Mutating a helical minibinder against a CdiI immunity protein

An arginine projected from a loop of the target, between a hydrophobic patch and a group of acidic side chains. The target was a CdiI immunity protein domain-containing protein from Catenulispora sp., and its partner was an 83-residue minibinder. All structures and outcomes here were computed, not measured, and real binding may differ.

Target sequence: MNDTLSKFIGLYLRYELADDYIGNDRTAKAFDDANDGALKAGFEHLLATRELTREAYLELTDVEFPTEDALYEYLQAAYSYMYEGSGTWPALPADI

Starting binder: SAEEILDEINRMIDFILDIFDEFQRIRRALRRRIRDNPDDPNREYLYEALKELSEDIKEEMRRLISRLDAFFKIFESIKRARQ

Predicted structure:
């Protein structure tokens, strides 16, 4: 997983910020402008390969998904919102 | 310069991520205590403490993210002016 995507996930998709700071298309554009499109490319690669496990995602974000499918549905929805102008920003799963 | 702003952005990201990692350790310890002690008579108060901690962290992190966003705007402005 590329470094730009790692930083974005750990920063904007982290438990404390994911629902409140929605990672809109402006933030994604700013990251890509600063990093030669590495965020968009990283997301596309991640969605295609599913190389990031639920456990690794939990370590980066403090967010626990019930299944791998739930994690990748969340990431797909985030990508669609940020890059395809589609749908709504996904909500985090319920906490304790 | 654009290079100097980008270096500052990267330093701010690393600083913010370090702060998140420390808060994450604290939150995980509290969550584990709640989970491992289901009959604790203070369980409800621990849940409220966990929620309050998360809100306090969120508020502090909003400030840091706002500063980071300001540097991204400066970077975009410099980049646009060179076109």
């Amino acid at each position: 997983m590329n470094d730009t995507l790692s930083k974005f996930i750990g920063l904007y998709l982290r438990y404390e910020l994911a629902d409140d700071y929605i990672g809109n298309d402006r933030t994604a554009k700013a990251f890509d402008d600063a990093n030669d499109g590495a965020l968009k490319a990283g997301f596309e690669h991640l969605l295609a390969t599913r190389e990031l496990t639920r456990e690794a995602y939990l370590e980066l974000t403090d967010v626990e998904f019930p299944t791998e499918d739930a994690l990748y549905e969340y990431l797909q929805a985030a990508y669609s919102y940020m890059y395809e102008g589609s749908g709504t920003w996904p909500a985090l799963p319920a906490d304790i | 310069s654009a290079e100097e702003i980008l270096d500052e952005i990267n330093r701010m990201i690393d600083f913010i991520l370090d702060i998140f990692d420390e808060f994450q350790r604290i939150r995980r310890a509290l969550r584990r205590r709640i989970r491992d002690n289901p009959d604790d008579p203070n369980r409800e108060y621990l849940y409220e403490a966990l929620k309050e901690l998360s809100e306090d962290i969120k508020e502090e992190m909003r400030r840091l993210i706002s500063r980071l966003d300001a540097f991204f705007k400066i970077f975009e402005s410099i980049k646009r002016a060179r076109q």

The binder's first helix laid I13, I16, L17 and F20 against target L11, then met target R14, E59 and D62 with polar side chains. Its second helix ran from target E16 past target Y12 to target A34. Each round mutated the best binder so far, called the template.

1. R31→H/F72→E was evaluated for its effect on binding, and the prediction was strongly unfavorable. Binder R31 had formed a salt bridge with target D62, and binder F72 had rested on target A30 and F31. The variant could not be placed reliably, so its contacts were unknown. A charge facing the hydrophobic patch may have been costly, as may the removal of the arginine.

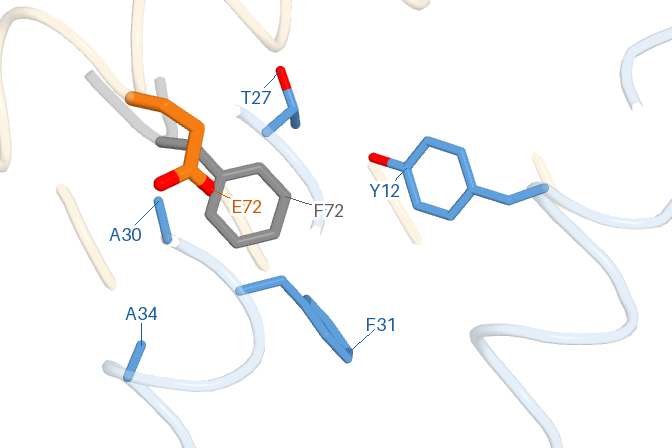
Binder F72→E is shown near target Y12, A30, F31 and A34, with the old side chain gray, the new one orange and target residues blue. Throughout, dashed lines are the polar contacts of just the one model drawn; a bond that most other predictions lack is treated as absent in the text.

2. The second helix received R62→Q/D69→N, and the predicted outcome was an improvement. Binder Q62 gave up the arginine's salt bridge to target D20, while N69 kept the aspartate's hydrogen bond to target Y12. A neutral amide may have made that bond at a lower cost in shed water, although neither mutation was tested alone. Both were carried into the template.

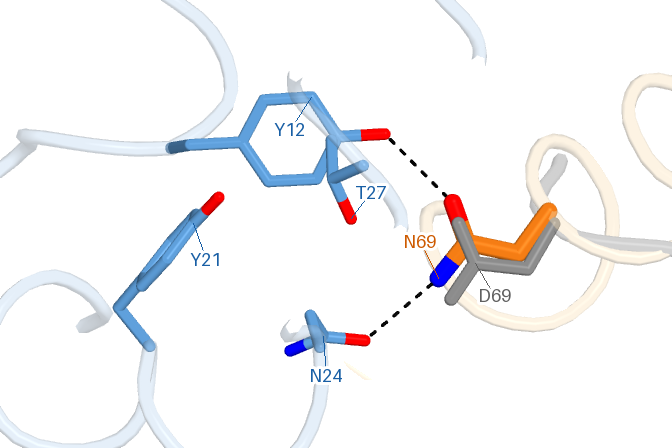
Binder D69→N is shown with target Y12, Y21, N24 and T27.

3. The R28→A/I65→K variant was predicted to bind far less tightly than the template. Alanine erased binder R28's salt bridges to target E59 and D62 and its hydrogen bonds to the target backbone. Binder I65 had covered target L11 and Y12, whereas lysine left L11 and reached the backbone of target D20. Either the lost polar network or the lost hydrophobic cover could have explained the decline.

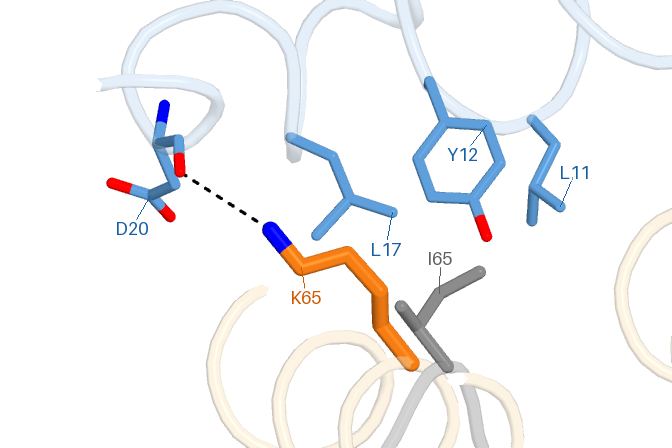
Binder I65→K is shown with target L11, Y12, L17 and D20.

4. For Q62→Y/E76→R, the predicted effect was neutral, and the template was kept. Binder Y62 settled against target L17, which glutamine had only grazed. Binder E76 had sat near target D33, and arginine instead approached target R26, both touching target A30. One like-charge pairing had apparently been traded for another.

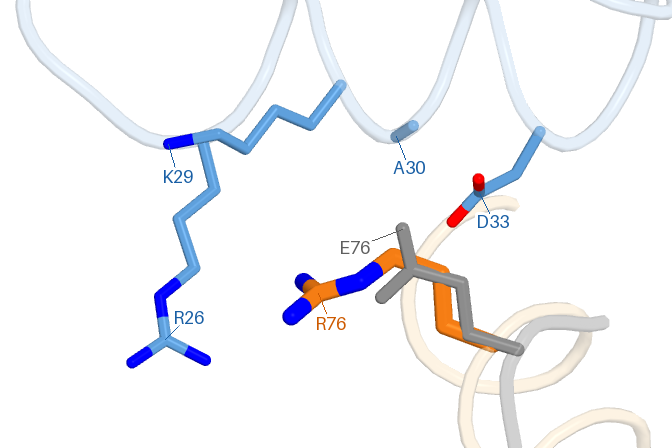
Binder E76→R is shown with target R26, K29, A30 and D33.

5. The mutations D21→E/L68→E brought a decline in predicted binding. On the first helix, the longer E21 lost the salt bridge to target R14 despite keeping its charge. On the second, E68 hydrogen-bonded to target Y12, where leucine had lain loosely beside target L11 and Y12. Binder I16 and F20 also lost their packing against target L11, which the new bond probably could not repay.

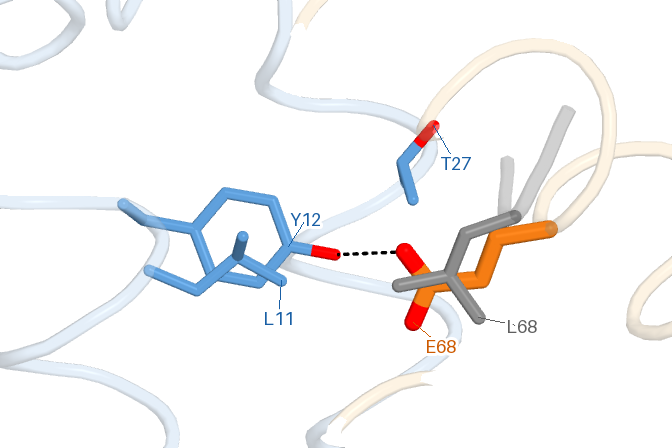
Binder L68→E is shown with target L11, Y12 and T27.

6. The L6→I/F20→Y variant was expected to bind less tightly than the template. Binder I6 only brushed target A34, against which leucine had packed. Binder F20 had nestled among target L11, R14 and L17; tyrosine kept R14 but left both leucines and bonded to the backbone of target T61. Binder D21 and Q24 also lost their bonds to target R14, suggesting a disturbed fit around the ring.

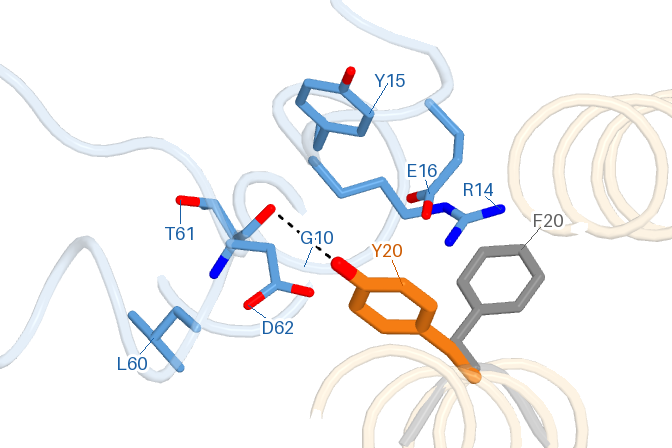
Binder F20→Y is shown with target G10, R14, L60 and T61.

7. When F20→Q/L68→I was evaluated, the prediction was strongly unfavorable. Binder Q20 hydrogen-bonded to target R14 but no longer reached target L11 or L17, and binder D21 lost its salt bridge. Binder I68 remained as peripheral as the leucine had been. The contacts therefore pointed toward the missing ring, without proving it responsible.

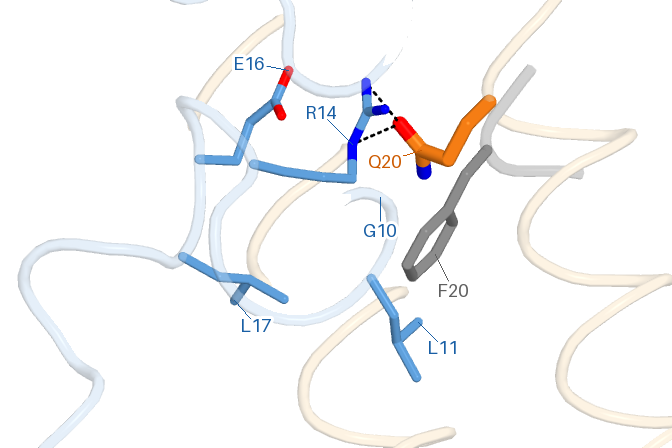
Binder F20→Q is shown with target L11, R14, E16 and L17.

8. The first helix received F20→H/Q24→G, and the computed outcome was a large decline. Histidine bonded to target R14 and touched target T61, leaving the target leucines. Glycine removed binder Q24's hydrogen bonds to target R14 and the backbone of target E59, and its flexibility may also have weakened the helix. New salt bridges from binder R27 and R31 did not rescue the variant.

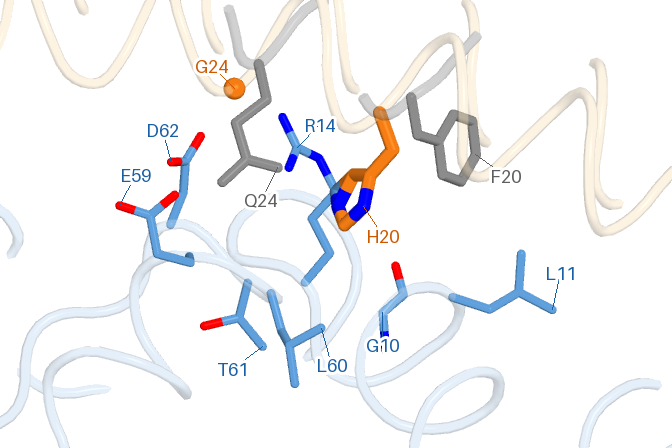
Binder F20→H/Q24→G is shown with target L11, R14, E59, T61 and D62.

9. The I65→V/L68→H variant was modelled as binding far less tightly than the template. Binder V65, a carbon smaller than isoleucine, kept target Y12 but lost target L11. Binder H68 gained a hydrogen bond to target Y12. As in round 5, a polar bond seemed a poor exchange for nonpolar surface around target L11.

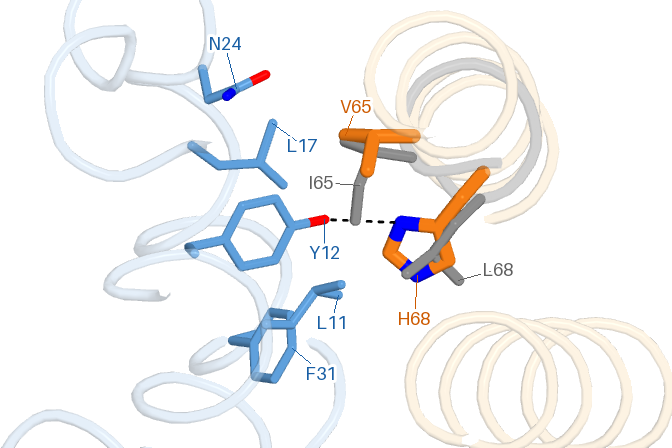
Binder I65→V/L68→H is shown with target L11, Y12, L17 and F31.

10. For L68→A/E76→Q, the computed effect was strongly unfavorable. Binder A68 fell out of contact, and Q76 shed the charge near target D33 but only skimmed target A30. Binder I13 also lost target L11. These modest changes did not readily explain so large a drop, though L68 may have helped brace the binder's helices.

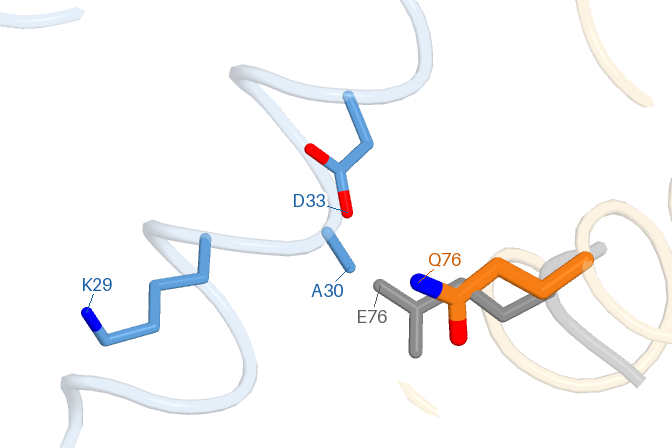
Binder E76→Q is shown with target K29, A30 and D33.

11. The mutations R31→Y/I57→K brought essentially no change in predicted binding and were not kept. In the template, binder R31 only grazed target D62, and I57 lay against target E16. Neither replacement held a lasting contact, which suggested that these positions at the rim contributed little.

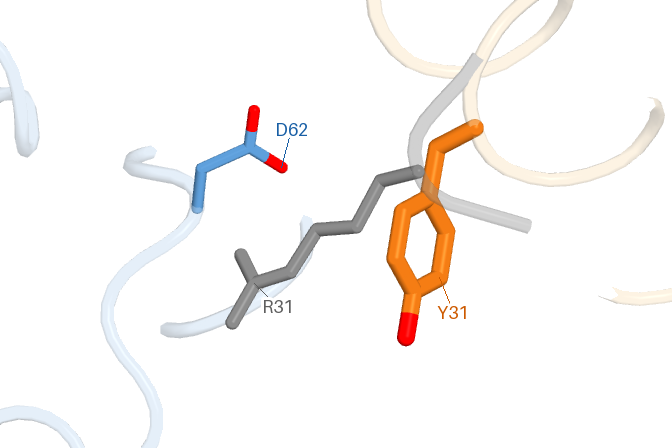
Binder R31→Y is shown with target D62.

12. The F20→R/I57→L variant was predicted to bind less tightly than the template. Binder R20 bonded to the backbone of target L60, but abandoned target L11 and L17 and put a positive charge beside target R14. Binder D21 again lost its salt bridge. These costs presumably outweighed the added contact between binder L57 and target Y15.

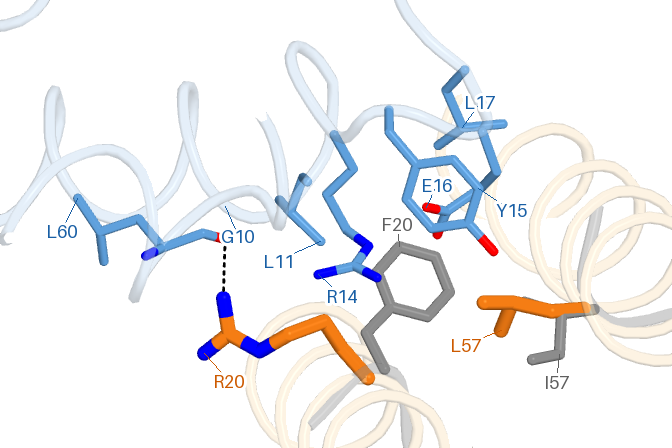
Binder F20→R/I57→L is shown with target L11, R14, Y15, E16 and L60.

13. N37→A/F72→L was evaluated, and the prediction was neutral, leaving the template unchanged. Binder position 37 lay in a loop and engaged the target with neither side chain. Binder L72 covered target A30 and F31 as phenylalanine had, so this patch appeared to accept a nonpolar side chain without an aromatic ring.

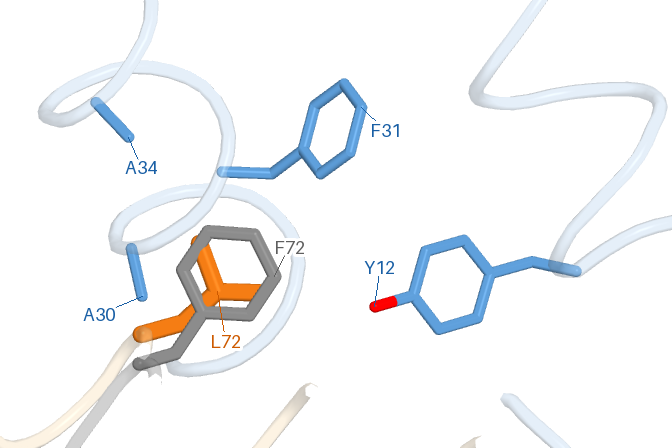
Binder F72→L is shown with target Y12, A30, F31 and A34.

14. The binder received R27→E/K51→R, and the predicted outcome was a large decline. Binder R27 had leaned on target Y15 and paired with target E16 and D62; glutamate placed a negative charge near both acids. Nearby, binder Q24 and R28 lost hydrogen bonds. Since binder position 51 stayed off the interface, charge repulsion was the likelier cause.

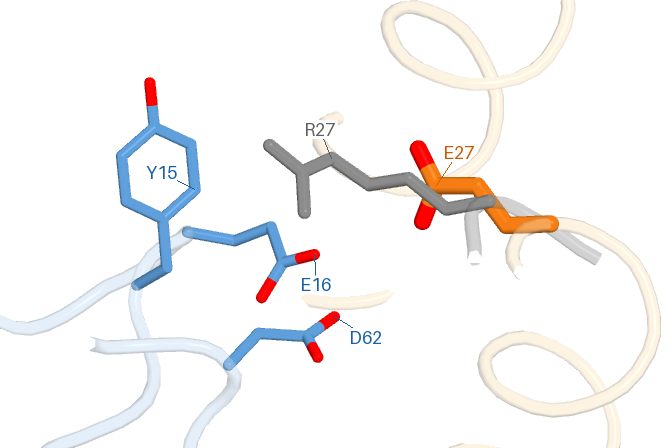
Binder R27→E is shown with target Y15, E16 and D62.

15. The K58→Q/E76→R variant was expected to bind far less tightly than the template. Binder K58 had lain along target E16 and formed a salt bridge with target D20, while E76 had touched target A30. No dependable arrangement of the new complex emerged. Because E76→R had been tolerated in round 4, suspicion fell on the loss of the lysine, although that earlier variant had also carried another mutation.

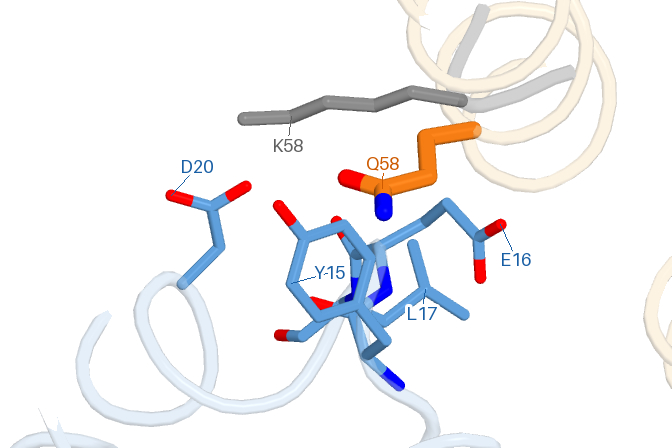
Binder K58→Q is overlaid on the template's pose, with target Y15, E16, L17 and D20.

16. For F20→Q/R27→A, the prediction was strongly unfavorable. Binder Q20 bonded to the backbone of target G10 but left target L11 and L17, and A27 gave up the arginine's contacts with target Y15, E16 and D62. Binder D21 and Q24 also released target R14. Hydrophobic and charged contacts vanished together, so their shares could not be separated.

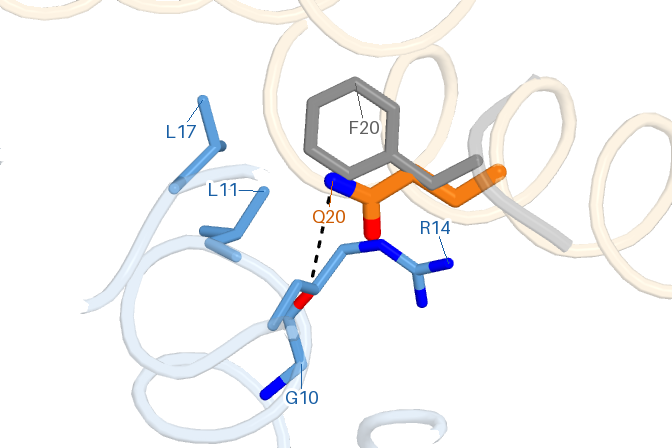
Binder F20→Q is shown with target G10, L11, R14 and L17.

17. The second helix received S54→F/M61→Q, and the computed outcome was an improvement. Binder S54 had scarcely reached target E16, whereas phenylalanine lay against both target Y15 and E16. Binder Q61 preserved methionine's contacts with target E16 and L17. The ring plausibly covered more of the loop, and the amide may have suited its polar edge, but neither effect was isolated. Both mutations were kept.

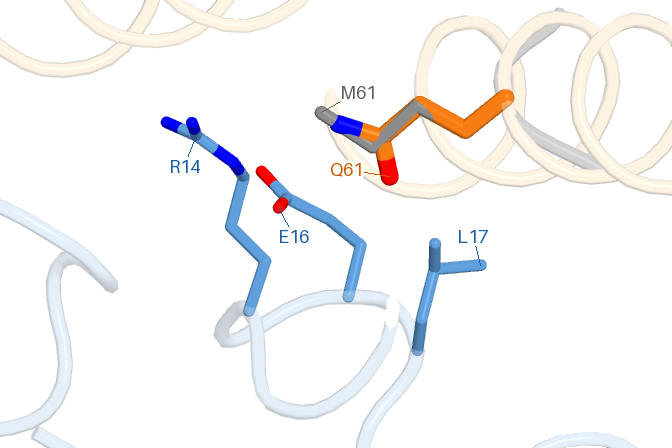
Binder M61→Q is shown with target R14, E16 and L17.

The best design overall came from round 17 and carried S54→F/M61→Q/R62→Q/D69→N. It was predicted to bind better than the starting binder, and its interface was modelled with confidence.

Final binder: SAEEILDEINRMIDFILDIFDEFQRIRRALRRRIRDNPDDPNREYLYEALKELFEDIKEEQQRLISRLNAFFKIFESIKRARQ

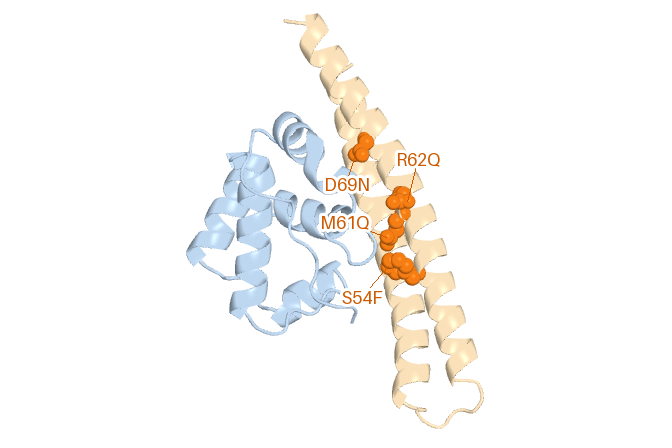
The final complex is shown with the target pale blue, the binder pale orange and the side chains that differ from the start as orange spheres.

The predictions favored a binder that kept target L11 under nonpolar cover, supplied by I13, I16, L17 and F20 on the first helix and I65 and L68 on the second. Every replacement of binder F20 lost target L11 and L17, along with the salt bridge from binder D21 to target R14. Every variant altered at binder position 20, 65 or 68 fared worse, though each carried two mutations. Over target A30 and F31, either phenylalanine or leucine served at binder position 72.

Around this core, the predictions favored matched polar groups: binder D21 and Q24 at target R14, and binder R27, R28 and K58 facing target E16, D20, E59 and D62. The gains came in pairs, with neutral amides at binder positions 62 and 69, and with a ring at 54 alongside glutamine at 61. The changes to avoid, by the same predictions, were placing an acid against the target's acidic cluster, putting charges on its hydrophobic patches, and giving up nonpolar packing for a new hydrogen bond.